Editing a minibinder against N-alpha-acetyltransferase 40

The target was N-alpha-acetyltransferase 40 from Pleurocapsales.

Target sequence: MTFKDNEILEIATDEKVWLISIKPCDKERDGQFIRELTRENFYDYFTRTIGWNEERHREEPKFPERYLMLFSESDCIGFLSLREQPNGLYLETLQLLQQYRGHGIGMALMRIVEEVARKKAKDRIQLRVFKDNPVQSLYHRIGFKVIEDRGWCILMEKVLKVA

Starting binder: MEFLENPEVRELFDRMIAILEARGVPDDPEEKLLAILREAYDDPEISEFDVLDAAQRAFKIPFSTEDFKILRKLAEAVVAQQ

Co-folded model of the target and the binder:
Amino acid sequence: MTFKDNEILEIATDEKVWLISIKPCDKERDGQFIRELTRENFYDYFTRTIGWNEERHREEPKFPERYLMLFSESDCIGFLSLREQPNGLYLETLQLLQQYRGHGIGMALMRIVEEVARKKAKDRIQLRVFKDNPVQSLYHRIGFKVIEDRGWCILMEKVLKVA
Amino acid sequence: MEFLENPEVRELFDRMIAILEARGVPDDPEEKLLAILREAYDDPEISEFDVLDAAQRAFKIPFSTEDFKILRKLAEAVVAQQ
Repeated sequence: MTFKDNEILEIATDEKVWLISIKPCDKERDGQFIRELTRENFYDYFTRTIGWNEERHREEPKFPERYLMLFSESDCIGFLSLREQPNGLYLETLQLLQQYRGHGIGMALMRIVEEVARKKAKDRIQLRVFKDNPVQSLYHRIGFKVIEDRGWCILMEKVLKVA
Repeated sequence: MEFLENPEVRELFDRMIAILEARGVPDDPEEKLLAILREAYDDPEISEFDVLDAAQRAFKIPFSTEDFKILRKLAEAVVAQQ
């Protein structure tokens, strides 16, 4: 069972309640947002490790059906992309606009990723992260562990408990 | 291998083989690299990042940043032909 279309998440922070809509990706509507935010967030990480290819990047997303877009009212604020594996779920990316970071939205989205994995009968979530990306501390706090050093990045995994 | 008919891919492949041989990788690094690239060419779900991971696991050497950049270019060129 995939993540519900048009679901609204309420995320309470110290300051306000965030109402976040989750919608399927539309490559024409969303492709530029995905490419621009990804370049902003990851260009420096890639150039320091495995390089960056602008022409290949212009073709993203290759698999728009893997993407869920996040909206505050009518404004796109971020996205995530999931790829299924035989017994796991692979989080290809989870990105937010800078002003939406640090408010617990990422944590709430990770809880939803876990629920998607459980609904699809997957027993784990995996992701790659650059070694010097501070988001690693978030993944450690929510139960991800490093399982492999791939040189240019690390692979992290959370094994999910059977409900 | 049809993906090697592209001269850019052939050049990058030959460069990567030279790197692997210079690093002392044993047991026919050419055959192993072809197998990795062939799997990626045949399966559109395999990304260039998956190729990098497969190569790191297969060859078990400390790739430098420059080595990874060459390998990524090779992987991208093969994936582009899917």

All structures and binding outcomes here are computed predictions, with no affinity measurements behind them.

The first mutant combined Q56Y in binder helix 3 with T65K and V79K in helix 4, and was predicted to destabilize the complex. Y56 kept the glutamine's packing on target R150 and also reached G151. However, K65 only grazed target T47, R48 and T49, where threonine had rested against T49, and K79 lost the valine's faint contact with target R56 and K62. Extra positive charge may have suited this basic surface poorly. The starting sequence remained the working design.

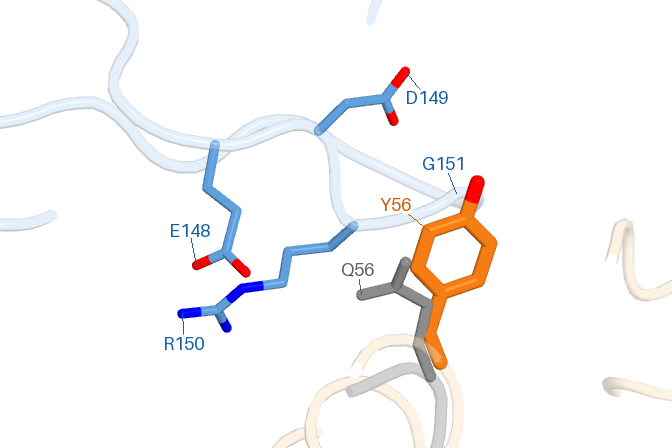
Q56Y beside target E148, D149, R150 and G151, with the old side chain gray, the new one orange and target residues blue. Each close-up shows one of several predicted models, with close polar atoms joined by dashes; a bond that most other predictions lack is treated as absent in the text.

E48M, Q56E and R57Y, all in helix 3, were together predicted to destabilize the complex severely. No reliable binding mode emerged, so the new contacts were unknown. Binder E48 had formed a salt bridge with target R56, and binder R57 one with target E148. Neutral methionine and tyrosine could not replace these, a plausible cause, though the added charge beside target R150 may also have mattered.

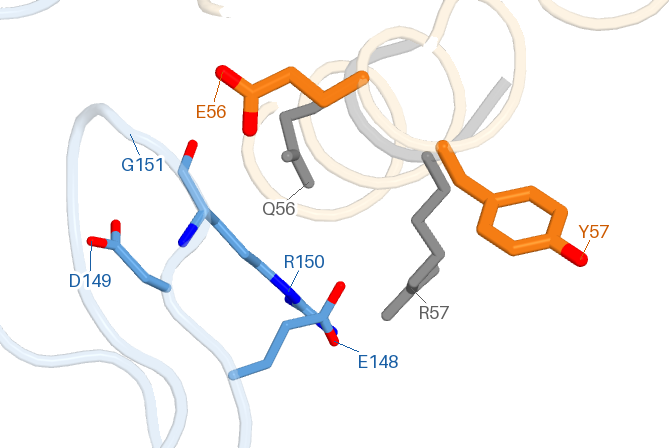
R57Y and Q56E laid onto the earlier design's pose, near target E148, D149, R150 and G151.

With V51T in helix 3 and the loop edits F63Y and Q82R, the prediction was a strongly destabilized complex. The binder could not be placed with confidence. Its V51 and F63 had made no lasting target contact, while Q82 had hydrogen-bonded to target K62. Added hydroxyls might have disturbed the binder's own packing, but the contacts did not explain so large a loss.

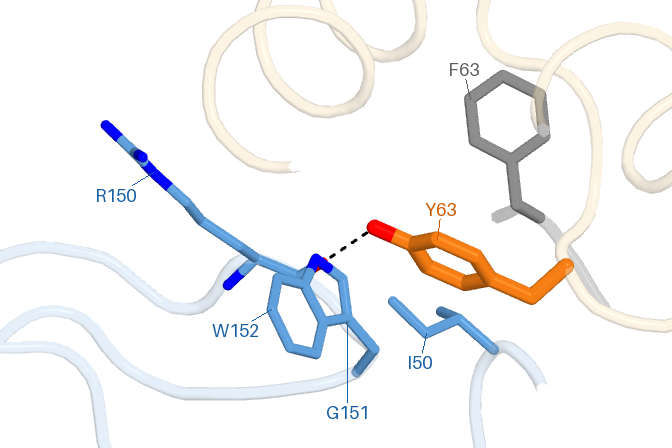
Binder edit F63Y, with target I50, R150, G151 and W152.

E45I, in the loop before helix 3, was predicted to destabilize the complex greatly on its own. The glutamate had made a salt bridge with target R66 and a backbone hydrogen bond to target R83. Isoleucine merely brushed those residues and target F63, and the bridge between binder R57 and target E148 also disappeared. This suggested that the acidic loop residue helped seat the whole helix.

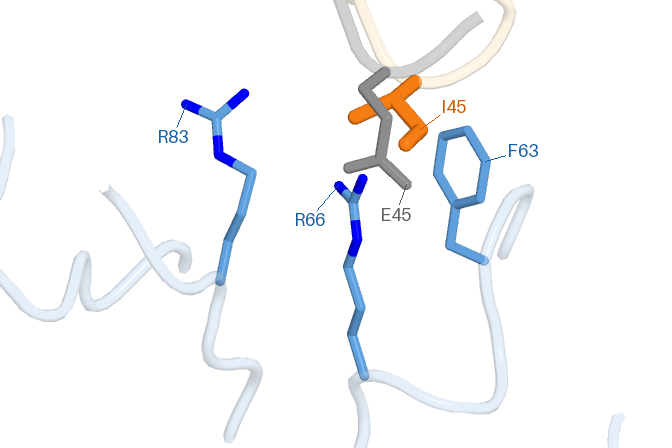
E45I among target F63, R66 and R83.

The next mutant paired R15E in helix 1 with Q82R at the C-terminus, and was predicted to destabilize the complex. Position 15 stayed off the interface. At position 82, the hydrogen bond to target K62 gave way to a positive charge near that lysine. Repulsion was the likelier explanation, although an indirect effect of R15E could not be excluded.

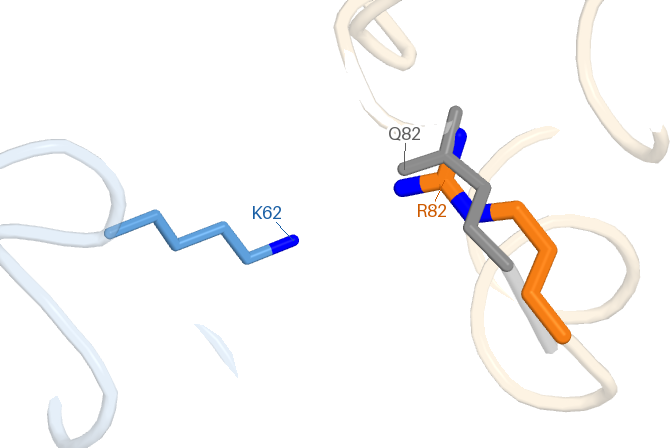
Q82R next to target K62.

For D53E in helix 3 with F68Y and K69F in helix 4, the predicted destabilization was large. No dependable pose was found. Binder D53 had bridged target R128 and R150, F68 had packed against target I50, G151 and W152, and K69 had lain on target I50 and G51 while hydrogen-bonding to the T47 backbone. A longer acid, an added hydroxyl or the loss of the lysine's amine could each have upset this arrangement.

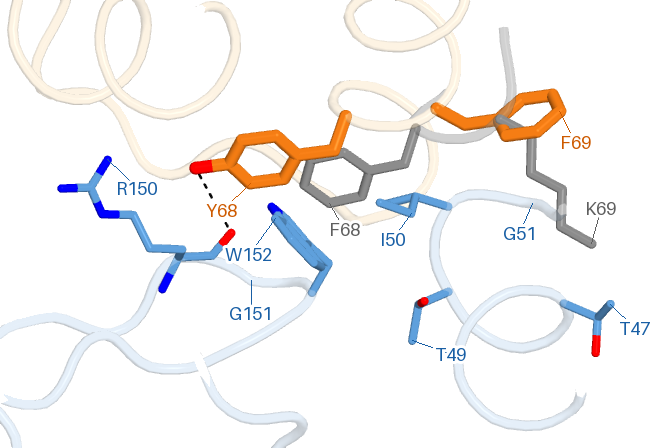
F68Y and K69F, with target T47, T49, I50, G51, R150, G151 and W152.

Combining Q56Y with F68M was predicted to destabilize the complex. Y56 kept the packing on target R150 and added both packing and a backbone hydrogen bond at target D149. M68 still touched target I50 and W152 but no longer G151. Binder T65 also came off target T49, and K69 lost its bond to the T47 backbone. Perhaps flexible methionine held helix 4 less well than a flat ring, though the tyrosine could have shared the blame.

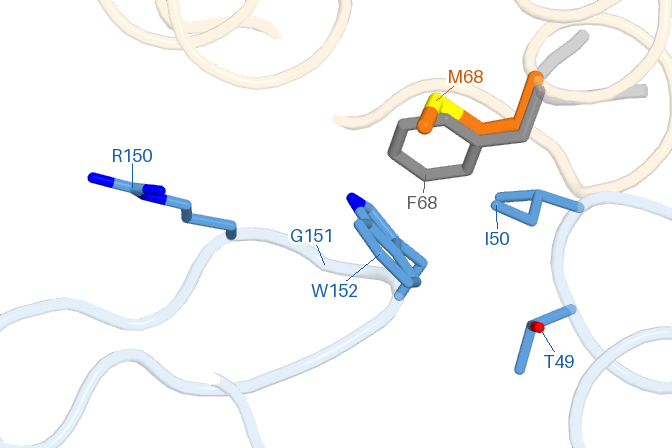
F68M near target T49, I50, R150, G151 and W152.

Loop edits M1P and I61V, together with V79I in helix 4, were predicted to stabilize the complex. Positions 1 and 61 had no regular target contact before or after, and I79 only skimmed target K62, where valine had skimmed both R56 and K62. Elsewhere, binder E45 gained packing against target F63. A subtle shift in fit was possible, but no single edit could be credited. This mutant became the working design.

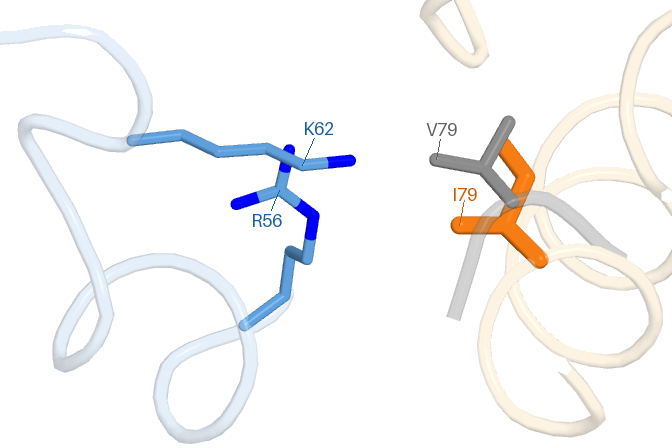
V79I near target R56 and K62.

F49Y, D53E and F68I came next and were predicted to destabilize the complex heavily. The pose was too uncertain to reveal new contacts. Binder F49, in helix 3, had nestled against target F46, I50 and W152, a hydrophobic patch where a hydroxyl could be costly to bury. F68I removed the other ring on that patch, and D53E lengthened the acid between target R128 and R150. Their effects could not be separated.

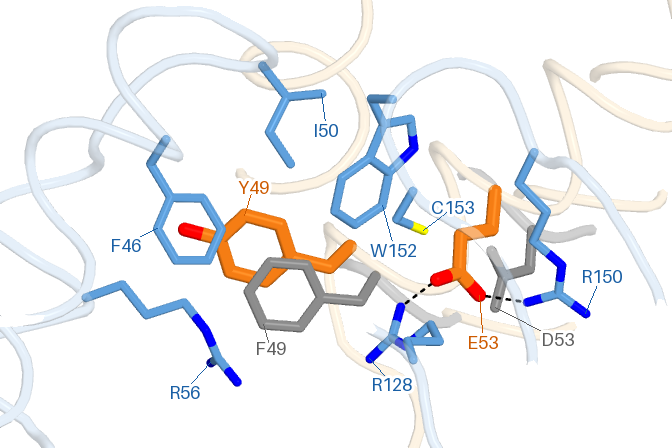
F49Y and D53E, with target F46, I50, R56, R128, R150, W152 and C153.

Tested alone, F68Y was predicted to destabilize the complex. The tyrosine kept target W152 but traded I50 and G151 for R150. Binder R72 gained packing on target F46, yet binder L52 lost target I50 and W152, and binder D50 lost its salt bridge to target R128. Making room for one hydroxyl apparently shifted the contacts of helix 3 as well.

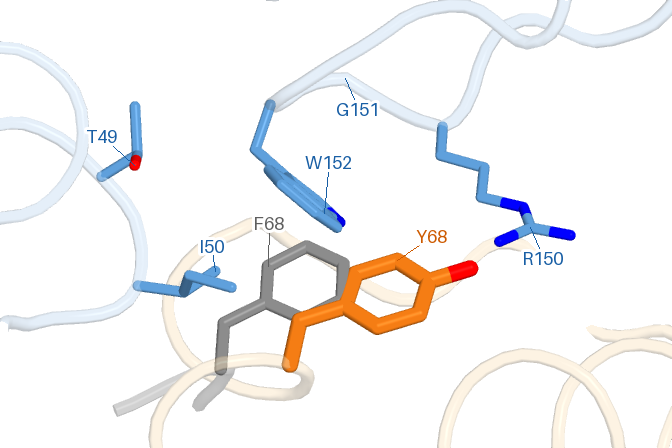
F68Y beside target T49, I50, R150, G151 and W152.

The single edit E48R was predicted to cause a major destabilization of the complex. No credible pose remained. The binder's glutamate had paired with target R56, so the edit probably replaced attraction with repulsion. Together with the earlier mutant containing E48M, this argued for an acid at position 48.

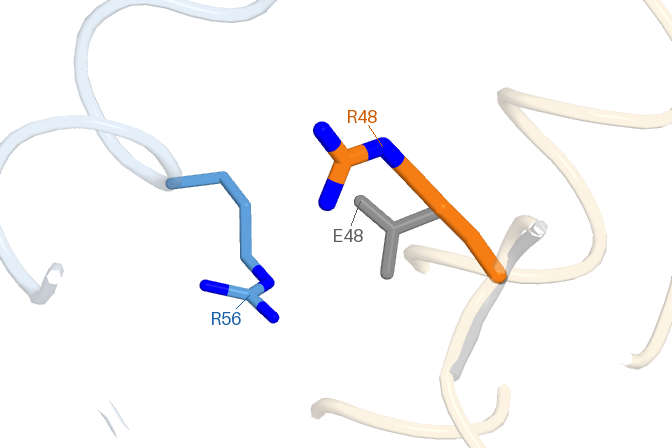
E48R laid onto the earlier design's pose, beside target R56.

A mutant carrying D53S and F68H was predicted to destabilize the complex sharply. Again the binder had no well-defined placement. Serine lacked the charge with which D53 had engaged target R128 and R150, and histidine was smaller and more polar than the phenylalanine that had covered target I50, G151 and W152. Either change could have been responsible.

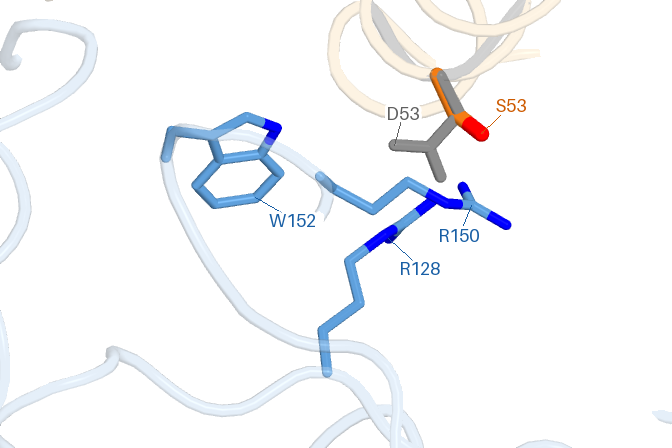
D53S laid onto the earlier design's pose, with target R128, R150 and W152.

For E45F with D50S, the model predicted a greatly destabilized complex. It offered no trustworthy pose. Binder E45 had packed on target F63 and paired with R66, while D50 in helix 3 had bridged target R83 and R128. Both edits removed acids facing arginines, and any aromatic contact F45 might have offered apparently failed to compensate. The result agreed with E45I but did not isolate the role of D50.

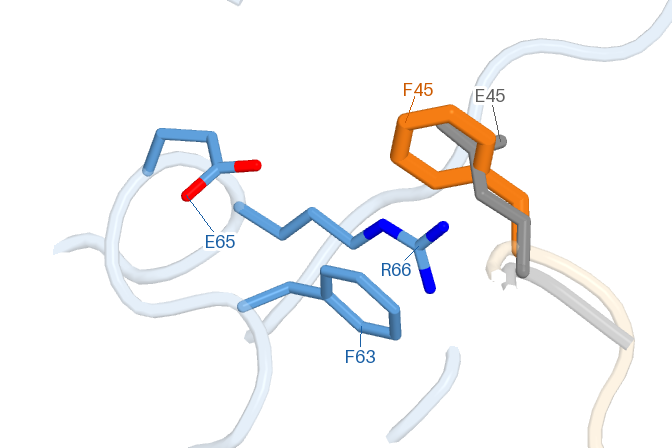
E45F near target F63, E65 and R66.

Q56V, by itself, was predicted to stabilize the complex. Valine packed on target R150 just as glutamine had, so the contacts alone did not explain the gain. A compact nonpolar group may have sat better against the arginine's aliphatic stem, with less flexibility to lose on binding. The edit joined the working design.

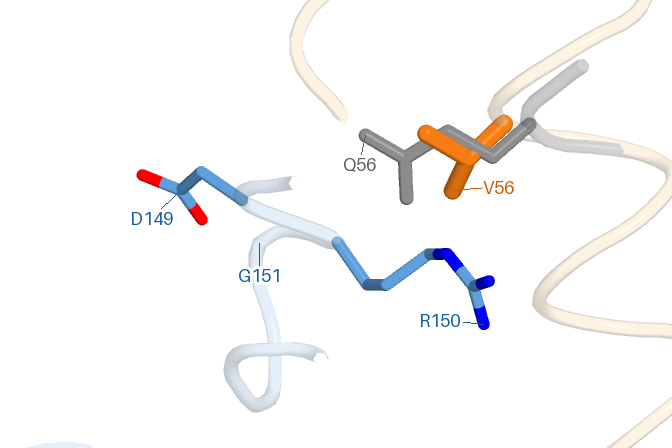
Q56V beside target D149, R150 and G151.

The loop edit P26K, paired with E76D in helix 4, was predicted to stabilize the complex. Position 26 stayed clear of the target, and D76 retained the glutamate's hydrogen bond and packing with target N53. The shorter acid may have held that bond with less freedom, or K26 may have helped the binder's fold, but the unchanged contacts gave no way to decide. Both edits were carried forward.

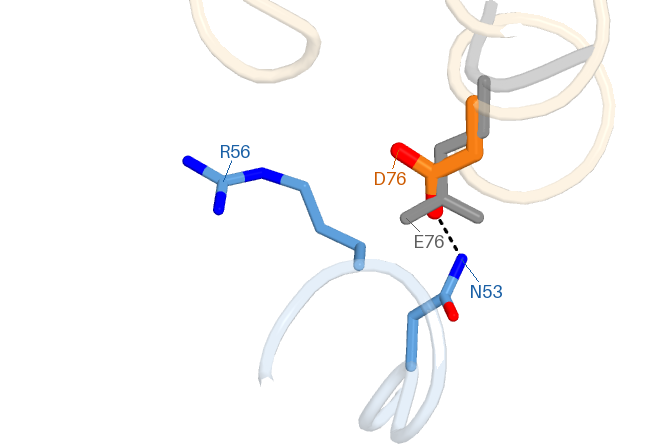
E76D near target N53 and R56.

Relative to that working design, V56E was predicted to destabilize the complex. The glutamate still packed on target R150 and added a hydrogen bond to the G151 backbone, while binder I79 gained packing on target R56. However, binder D53 lost a hydrogen bond to target W152, and E56 formed no salt bridge with R150. The new charge may have cost more to desolvate than it returned, or disturbed the neighboring aspartate. Valine stayed.

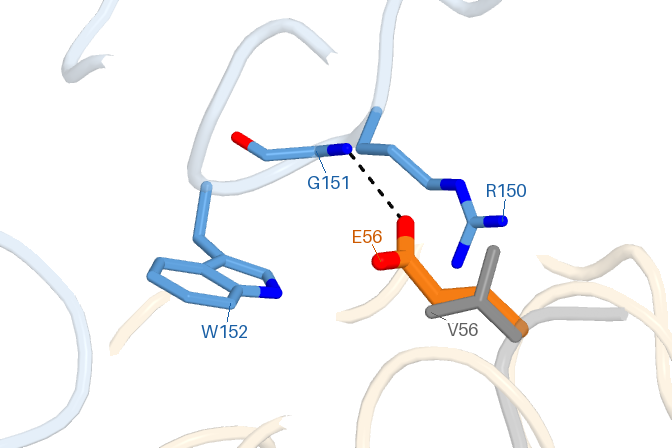
V56E beside target R150, G151 and W152.

The best design overall carried M1P, P26K, Q56V, I61V, E76D and V79I. It was predicted to form a much more stable complex than the starting binder, with a confidently modelled interface.

Final binder: PEFLENPEVRELFDRMIAILEARGVKDDPEEKLLAILREAYDDPEISEFDVLDAAVRAFKVPFSTEDFKILRKLADAVIAQQ

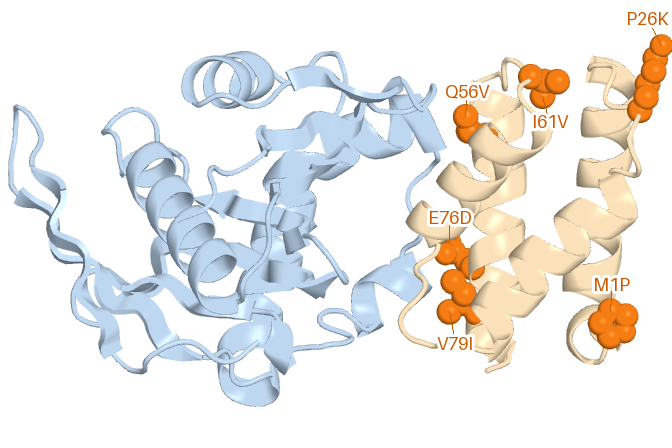
The whole final complex, with the target pale blue, the binder pale orange and side chains that differ from the start as orange spheres.

For this target, the predictions favor a hydrophobic center flanked by acids. Binder F49, L52 and F68 covered target I50 and W152, with F49 also reaching F46. Phenylalanine looked best at 68, where even tyrosine was unfavorable. Among the acids, binder E45 paired with target R66, E48 with R56, D50 with R83 and R128, and D53 with R128 and R150. Single edits supported keeping E45 and E48, whereas the case for D50, D53 and F49 rested on their contacts and on combined mutants.

Around that center, the predictions favor a small nonpolar side chain at binder position 56, where valine did better than glutamine or glutamate against target R150. The final model also had binder R57 paired with target E148, T65 against target T49, K69 and R72 bonded to the backbone of target T47 and G51 respectively, and D76 bonded to target N53. The changes to avoid are neutralizing or reversing the acids that face arginines, adding polar groups to the hydrophobic center, and probably placing positive charge near target K62. An extra hydrogen bond did not guarantee a gain, and the favorable edits all left the central side chains intact.